# Editing a nanobody against a heavy-metal-associated domain-containing protein

The target is a heavy-metal-associated domain-containing protein from Pseudomonadota.

Target sequence: MERHISDFLVHLDESLPPEDQCKLEDYVRQQPCVVGAGISVDNPHLMVIAYDSACGPAKDILYSIRDEGFRAEAIGF

Starting nanobody, numbered sequentially along the chain: QVQLVESGGGLVQAGGSLRLSCAASGRTFSIAAMGWFRQAPGKERESVAAIGWFSGVTHYADSVKGRFTISRDNSKNTVYLQMNSLKPEDTAVYYCAARLKGRPFSFDSFDYWGQGTQVTVSS

A model of the two together, with the target as the first chain:
């Protein structure tokens, strides 16, 4: 199967301190099909997630974030 | 099914501390988050604190920030609520709750609830 690296943005209602930003980034990086994840330095309410869209849909990654109690919405398809 | 059993409640003077525990049993692999809620007589139940089971990120109500700390011990399937600098307005029945994986549209919906433990803070 050919890899298709895409990205999408997640908006978090929460304003996370740096330690929790690192925890969330680590958690998301461990999710299936995720290639990378980072919270924007300039806007800590925005997370950029890179993933293999041939591996799985972005919504599964979004739902895994919501599972952990975050008020998260996908934006920027 | 998940069963939740709270312990650690009691009577304490204002300014004191208590540590609540909640042990989960049953289908615990399905848990995505756990939290604490409280209900005082004549008031609606309110969220106090929650923790993501895998990320470890914590969430607090504004009224308890800096005084209460939620933590987890995944090896025991247990969450704790350390309550410091207690005030009479913290008096309530405290409930442990668990959120299951795969709940995409309700951020404060919890699926399983404990029986509650009374916390009473006297002046």

All structures and binding changes here are computed predictions, and none has been confirmed by measurement.

## Ala32 to Tyr

The binder's Ala32, in CDR1, rests against target Asp67. Bearing Tyr there, the binder is predicted to fall far short of the running best, for now the starting design. No reliable complex emerges, perhaps because the ring cannot fit where a methyl group sat.

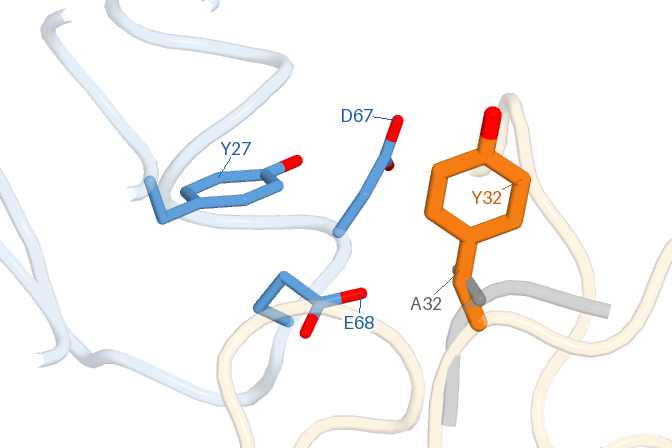
Ala32 to Tyr near target Tyr27, Asp67 and Glu68, with the old side chain gray, the new one orange and target residues blue. Throughout, dashed lines are the polar contacts of just the one model drawn; some don't hold up in repeat predictions, and the text doesn't count them.

## Ser55 to Thr

In CDR2, Ser55 touches target Tyr27 and Glu68, hydrogen bonding to Glu68 through both backbone and side chain. With Thr, modelled binding rises, and the edit is kept. The contacts are unchanged, so they leave the gain unexplained, though Thr's added methyl may steady the hydroxyl.

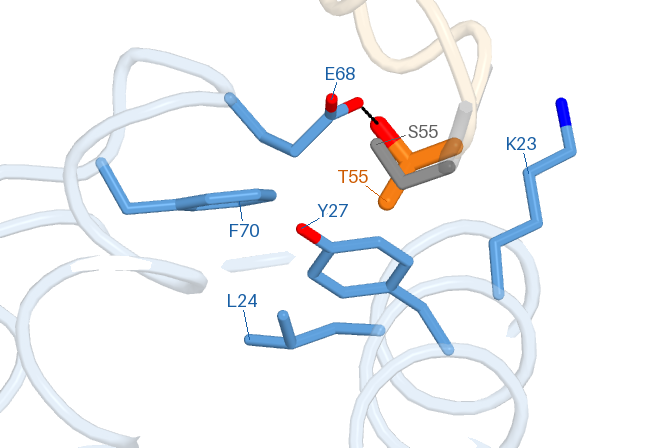
Ser55 to Thr beside target Leu24, Tyr27 and Glu68.

## Leu100 to Ser and Arg103 to Trp

Both CDR3 residues only graze target Asp67 in the running best. Together, the edits produce weaker predicted binding and are dropped. Trp103 makes a backbone hydrogen bond to Asp67, and binder Arg99 bonds to the backbone of target Arg66. These gains do not explain the decline, and neither edit can be singled out.

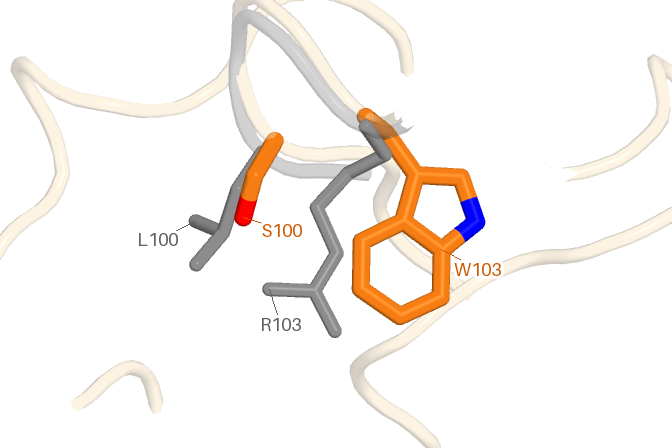
Leu100 to Ser and Arg103 to Trp, with no target residue near enough to draw.

## Phe54 to Gly

Phe54, in CDR2, lies against target Tyr27 and Glu68, and its backbone hydrogen bonds to Glu68. The computed effect of Gly is a gain, making this the running best. The backbone bond survives, and binder Thr55 now reaches target Leu24. Removing the ring probably lets the loop settle closer.

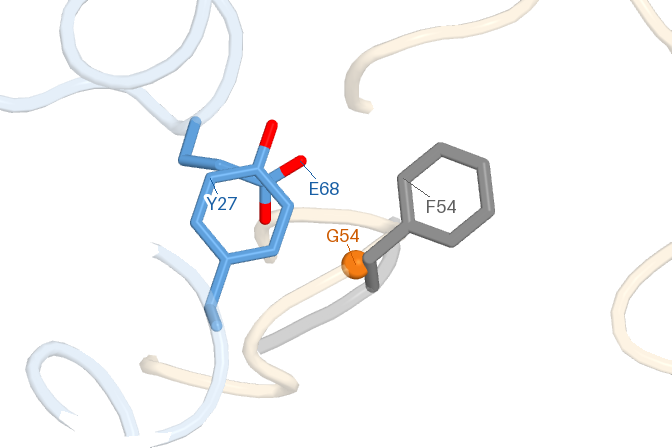
Phe54 to Gly beside target Tyr27 and Glu68.

## Gly102 to Ile

Gly102, in CDR3, makes a backbone hydrogen bond to target Asp67. With Ile in place, the binder is expected to underperform the running best, so Gly stays. Ile keeps the bond and adds packing against Asp67, but a greasy side chain is a poor partner for a carboxylate, and its branching may strain the loop.

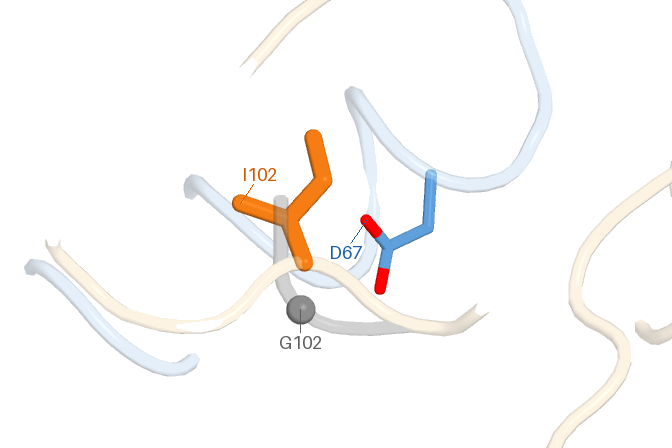
Gly102 to Ile next to target Asp67.

## Arg103 to Val and Pro104 to Ser

In CDR3, Arg103 brushes target Asp67 and Pro104 leans on target Tyr63. The edited binder is predicted to bind more readily, and both edits carry forward.

Val103 has no lasting target contact, and Ser104 only skims Asp67. However, binder Arg99 gains a salt bridge to Asp67, while binder Phe105 meets Tyr63 and makes a backbone hydrogen bond to target Arg66. The pair seems to work by rearranging the loop so that its neighbors engage.

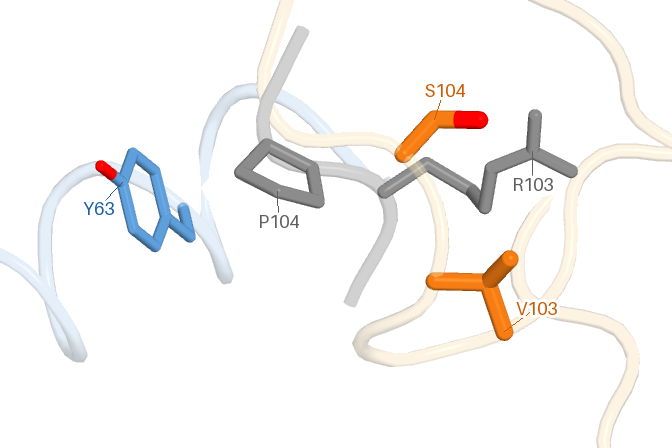
Arg103 to Val and Pro104 to Ser near target Tyr63.

## Val57 to Phe

Val57, in CDR2, sits against target Asp20, Lys23 and Phe70. The Phe version performs far below the running best in the model and is set aside. The ring adds target Leu24, but binder Thr55 loses that same contact, and the bridge from binder Arg99 to target Asp67 breaks. Phe is probably large enough to displace its neighbors.

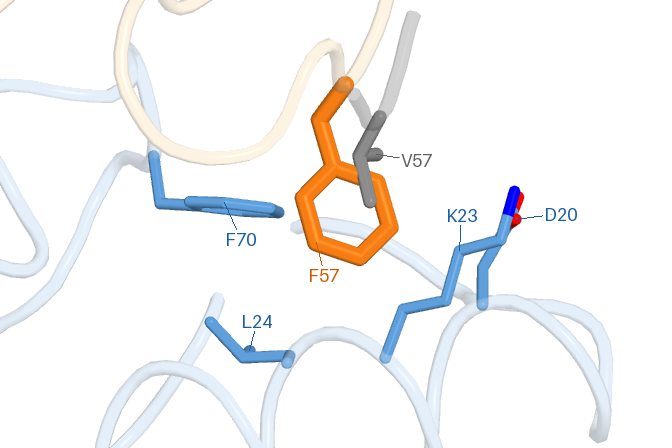
Val57 to Phe among target Asp20, Lys23, Leu24 and Phe70.

## Ala32 to Lys

Ala32 still rests on target Asp67. With Lys, predicted binding drops, and Ala stays. Despite its complementary charge, Lys only packs against Asp67, and binder Arg99 loses its salt bridge there. As with Tyr, crowding is the likely problem.

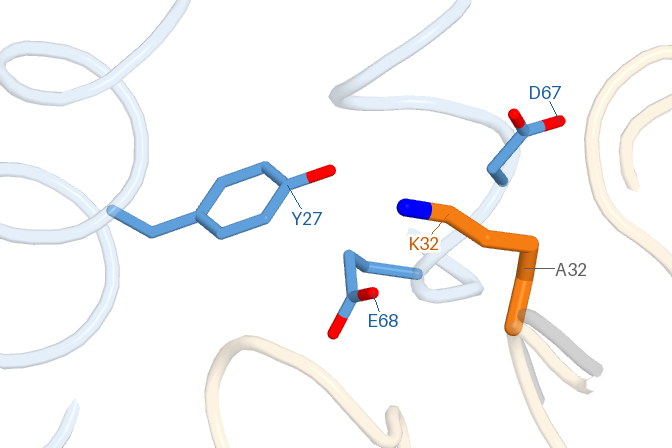
Ala32 to Lys near target Tyr27, Asp67 and Glu68.

## Gly52 to Ile

Gly52, in CDR2, has only a faint contact with target Glu68. Ile produces much weaker predicted binding and is discarded. The model finds no dependable arrangement, suggesting there is little room for a side chain where this loop meets Glu68.

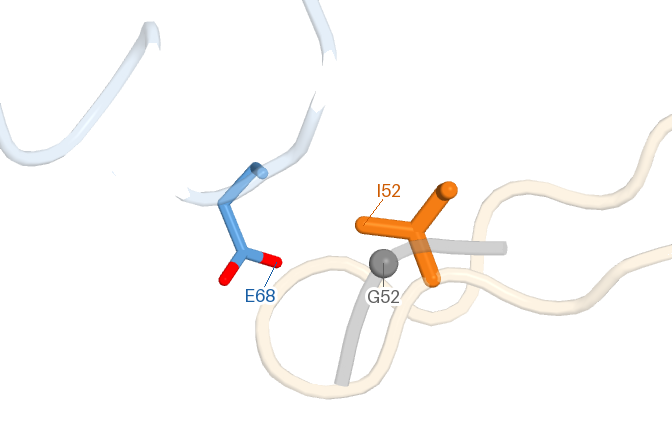
Gly52 to Ile next to target Glu68.

## Arg99 to Leu and Phe107 to Tyr

In CDR3, Arg99 packs and forms a salt bridge with target Asp67, while Phe107 lies on target Arg66 and Arg71. The computed consequence is a large loss, and neither edit is kept. No trustworthy complex is found. Leu cannot form the bridge, a plausible cause, but Tyr's added hydroxyl could also contribute.

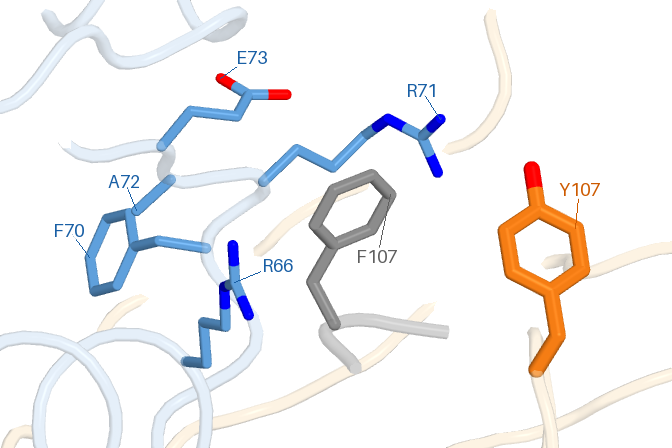
Phe107 to Tyr, laid onto the earlier design's pose, near target Arg66, Arg71 and Glu73.

## Ala32 to Asn and Arg99 to Phe

Ala32 in CDR1 and Arg99 in CDR3 both contact target Asp67. With these edits, the binder is expected to trail the running best by a wide margin, so both are dropped. Its placement on the target becomes uncertain. Either added bulk at 32 or the missing charge at 99 could be responsible.

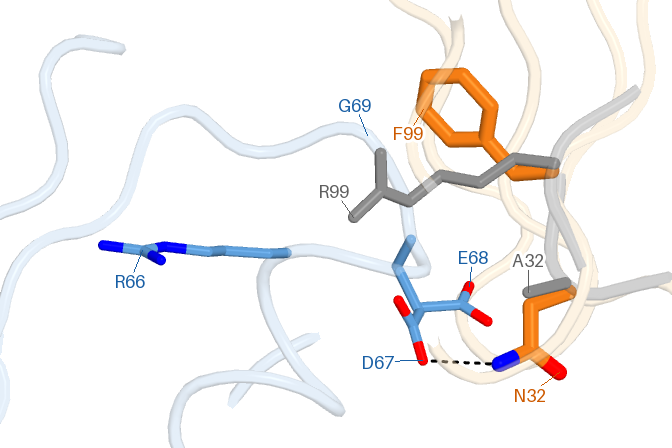
Ala32 to Asn and Arg99 to Phe around target Arg66, Asp67 and Glu68.

## Val57 to Ile and Ser106 to Glu

Val57 touches target Asp20, Lys23 and Phe70, while Ser106, in CDR3, grazes target Arg66. This candidate is predicted to bind more readily and becomes the running best.

Ile57 adds target Leu24 without the losses seen with Phe, so one extra carbon may fill the space well. Glu106 still only grazes Arg66, although opposite charges can attract at a distance. The two contributions cannot be separated.

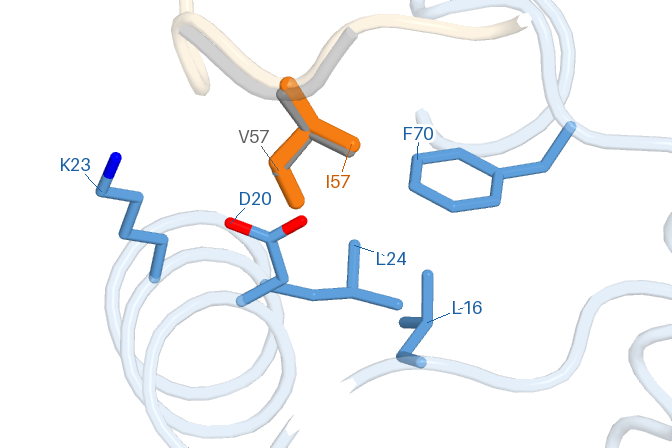
Val57 to Ile among target Asp20, Lys23, Leu24 and Phe70.

## Gly52 to Val and Ser104 to Tyr

Gly52 and Ser104 lightly touch target Glu68 and Asp67, respectively. The binder bearing both edits falls far below the running best in the model, and neither stays.

Val52 presses on Glu68, Tyr104 finds no steady partner, and the binder shifts. Its Arg99 and Lys101 gain contacts with Asp67, but Ala32 loses Asp67, Trp53 loses its backbone bond to Glu68, and Ile57 leaves target Leu24. Crowding at 52 would fit the Ile result, though Tyr104 may share the blame.

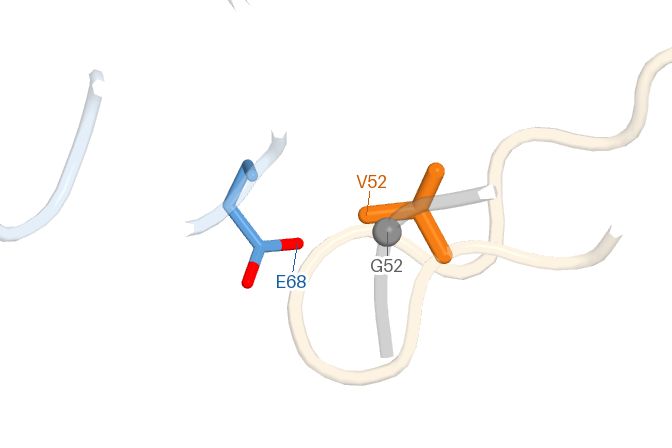
Gly52 to Val next to target Glu68.

## Asp108 to Tyr

Asp108, in CDR3, packs against target Arg71 and forms a salt bridge with it. With Tyr, modelled binding falls, so Asp remains. The ring keeps the packing but loses the bridge, suggesting that charge is what counts here.

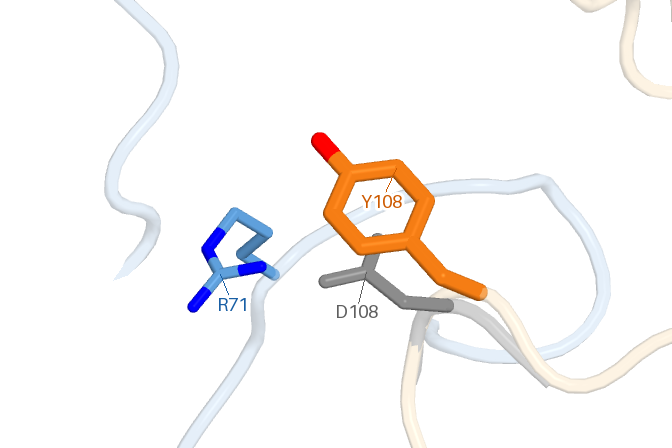
Asp108 to Tyr facing target Arg71.

## Arg99 to Lys

Arg99 holds the salt bridge to target Asp67. Lys yields weaker predicted binding and is not kept. It touches Asp67 without bridging, binder Phe107 loses target Glu73, and binder Asp108 loses its bridge to target Arg71. Positive charge alone seems insufficient: Arg's longer reach and broad guanidinium group may position the whole loop.

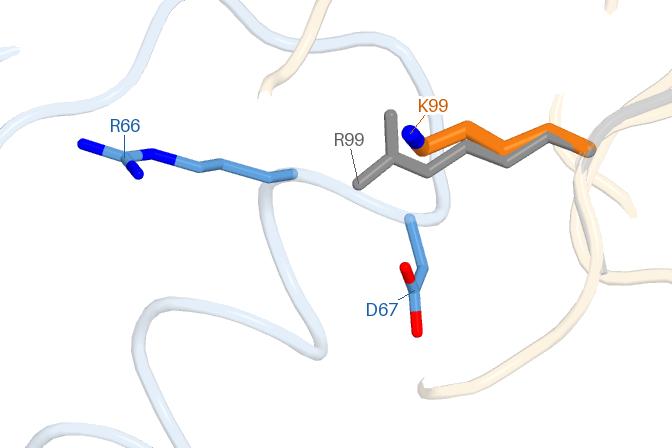
Arg99 to Lys near target Arg66 and Asp67.

## Gly54 to Tyr and His59 to Tyr

In CDR2, Gly54 makes a backbone hydrogen bond to target Glu68. His59 bonds to that residue's backbone and rests on target Gly69 and Phe70. The computed result is a large loss, and both edits are dropped.

Tyr54 packs against target Tyr27 and Glu68, but binder Thr55 loses target Leu24. Tyr59 gives up the His contacts and only brushes target Arg71. Either change could outweigh a new bond from binder Arg99 to the backbone of target Arg66.

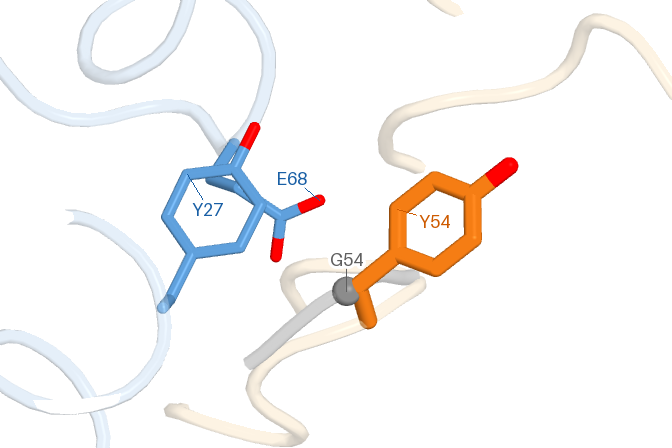
Gly54 to Tyr beside target Tyr27 and Glu68.

## Thr55 to Asn and Asp108 to Asn

Thr55 touches target Leu24 and Tyr27 and hydrogen bonds to target Glu68, while Asp108 bridges to target Arg71. With Asn at both, the binder is expected to do far worse than the running best, which stands. No convincing complex forms. One edit removes a hydroxyl and methyl and the other a charge, so both are suspects.

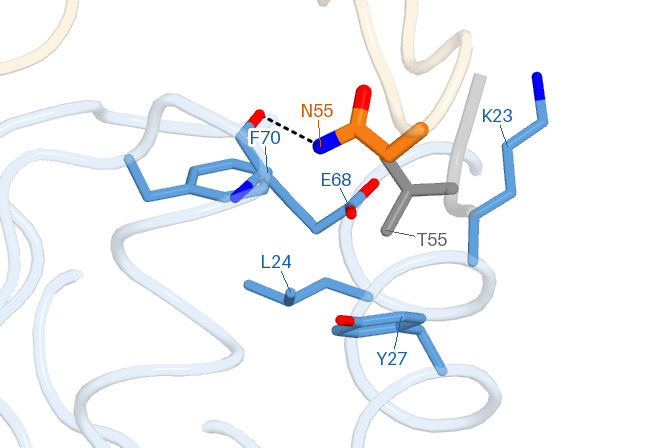
Thr55 to Asn near target Leu24, Tyr27 and Glu68.

## Gly54 to Leu

Gly54 contributes only its backbone bond to target Glu68. With Leu, the binder is predicted to bind less readily, so Gly stays. Leu keeps the bond and touches target Tyr27, but binder Thr55 loses target Leu24. That contact is also absent with Phe or Tyr at 54, suggesting that bulk here holds the loop away.

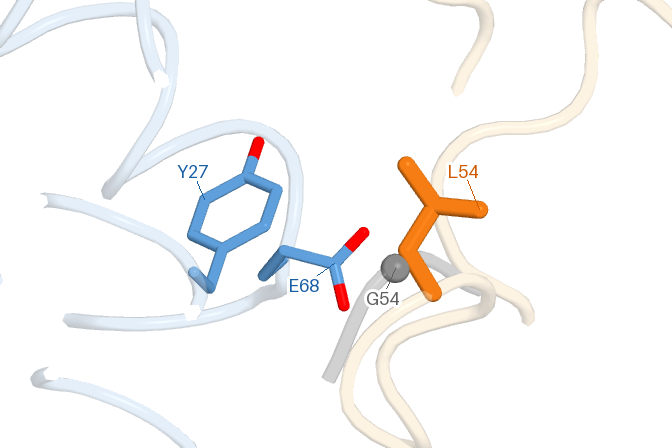
Gly54 to Leu beside target Tyr27 and Glu68.

## Ala33 to Ser and Glu106 to Ser

Ala33, in CDR1, skims target Asp67, and Glu106 skims target Arg66. This candidate underperforms the running best in the model and is dropped. Ser33 gains a hydrogen bond to the Asp67 backbone, and Ser106 still grazes Arg66, so the contacts do not explain the decline. Losing Glu's charge or burying a hydroxyl might contribute.

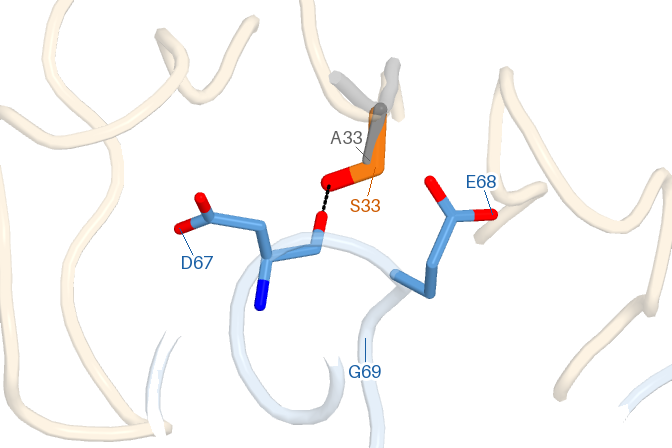
Ala33 to Ser near target Asp67, Glu68 and Gly69.

## The best design and what the target wants

The best design carries Phe54 to Gly, Ser55 to Thr, Val57 to Ile, Arg103 to Val, Pro104 to Ser and Ser106 to Glu. It is predicted to bind far better than the start, with a confidently modelled interface.

Final sequence: QVQLVESGGGLVQAGGSLRLSCAASGRTFSIAAMGWFRQAPGKERESVAAIGWGTGITHYADSVKGRFTISRDNSKNTVYLQMNSLKPEDTAVYYCAARLKGVSFEFDSFDYWGQGTQVTVSS

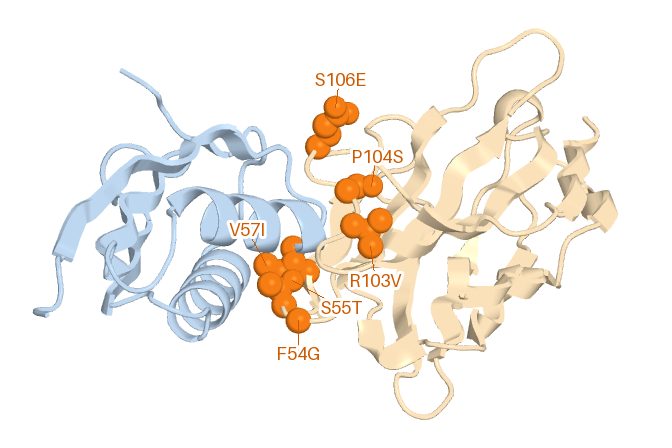
The whole final complex, with the target pale blue, the binder pale orange and side chains that differ from the start as orange spheres.

The predictions favor a CDR2 that closely surrounds target Glu68, with backbone hydrogen bonds from binder positions 53 to 55 and side-chain bonds from Thr55 and His59. Gly suits 52 and 54. A medium aliphatic side chain at 57, such as Ile, fits against target Leu24 and Phe70.

In CDR3, they favor Arg99 opposite target Asp67, Asp108 opposite target Arg71, and Gly102 for its backbone bond to Asp67. Binder Phe105 covers target Tyr63, and Phe107 lies across target Arg66, Arg71 and Glu73. Val103 and Ser104 appear to help indirectly, as a pair.

The predictions argue against bulk at binder positions 32, 52, 54 and 102, a Phe ring at 57, and any edit that breaks either salt bridge, even Arg to Lys. A new contact is often a poor trade when it costs a neighbor its own.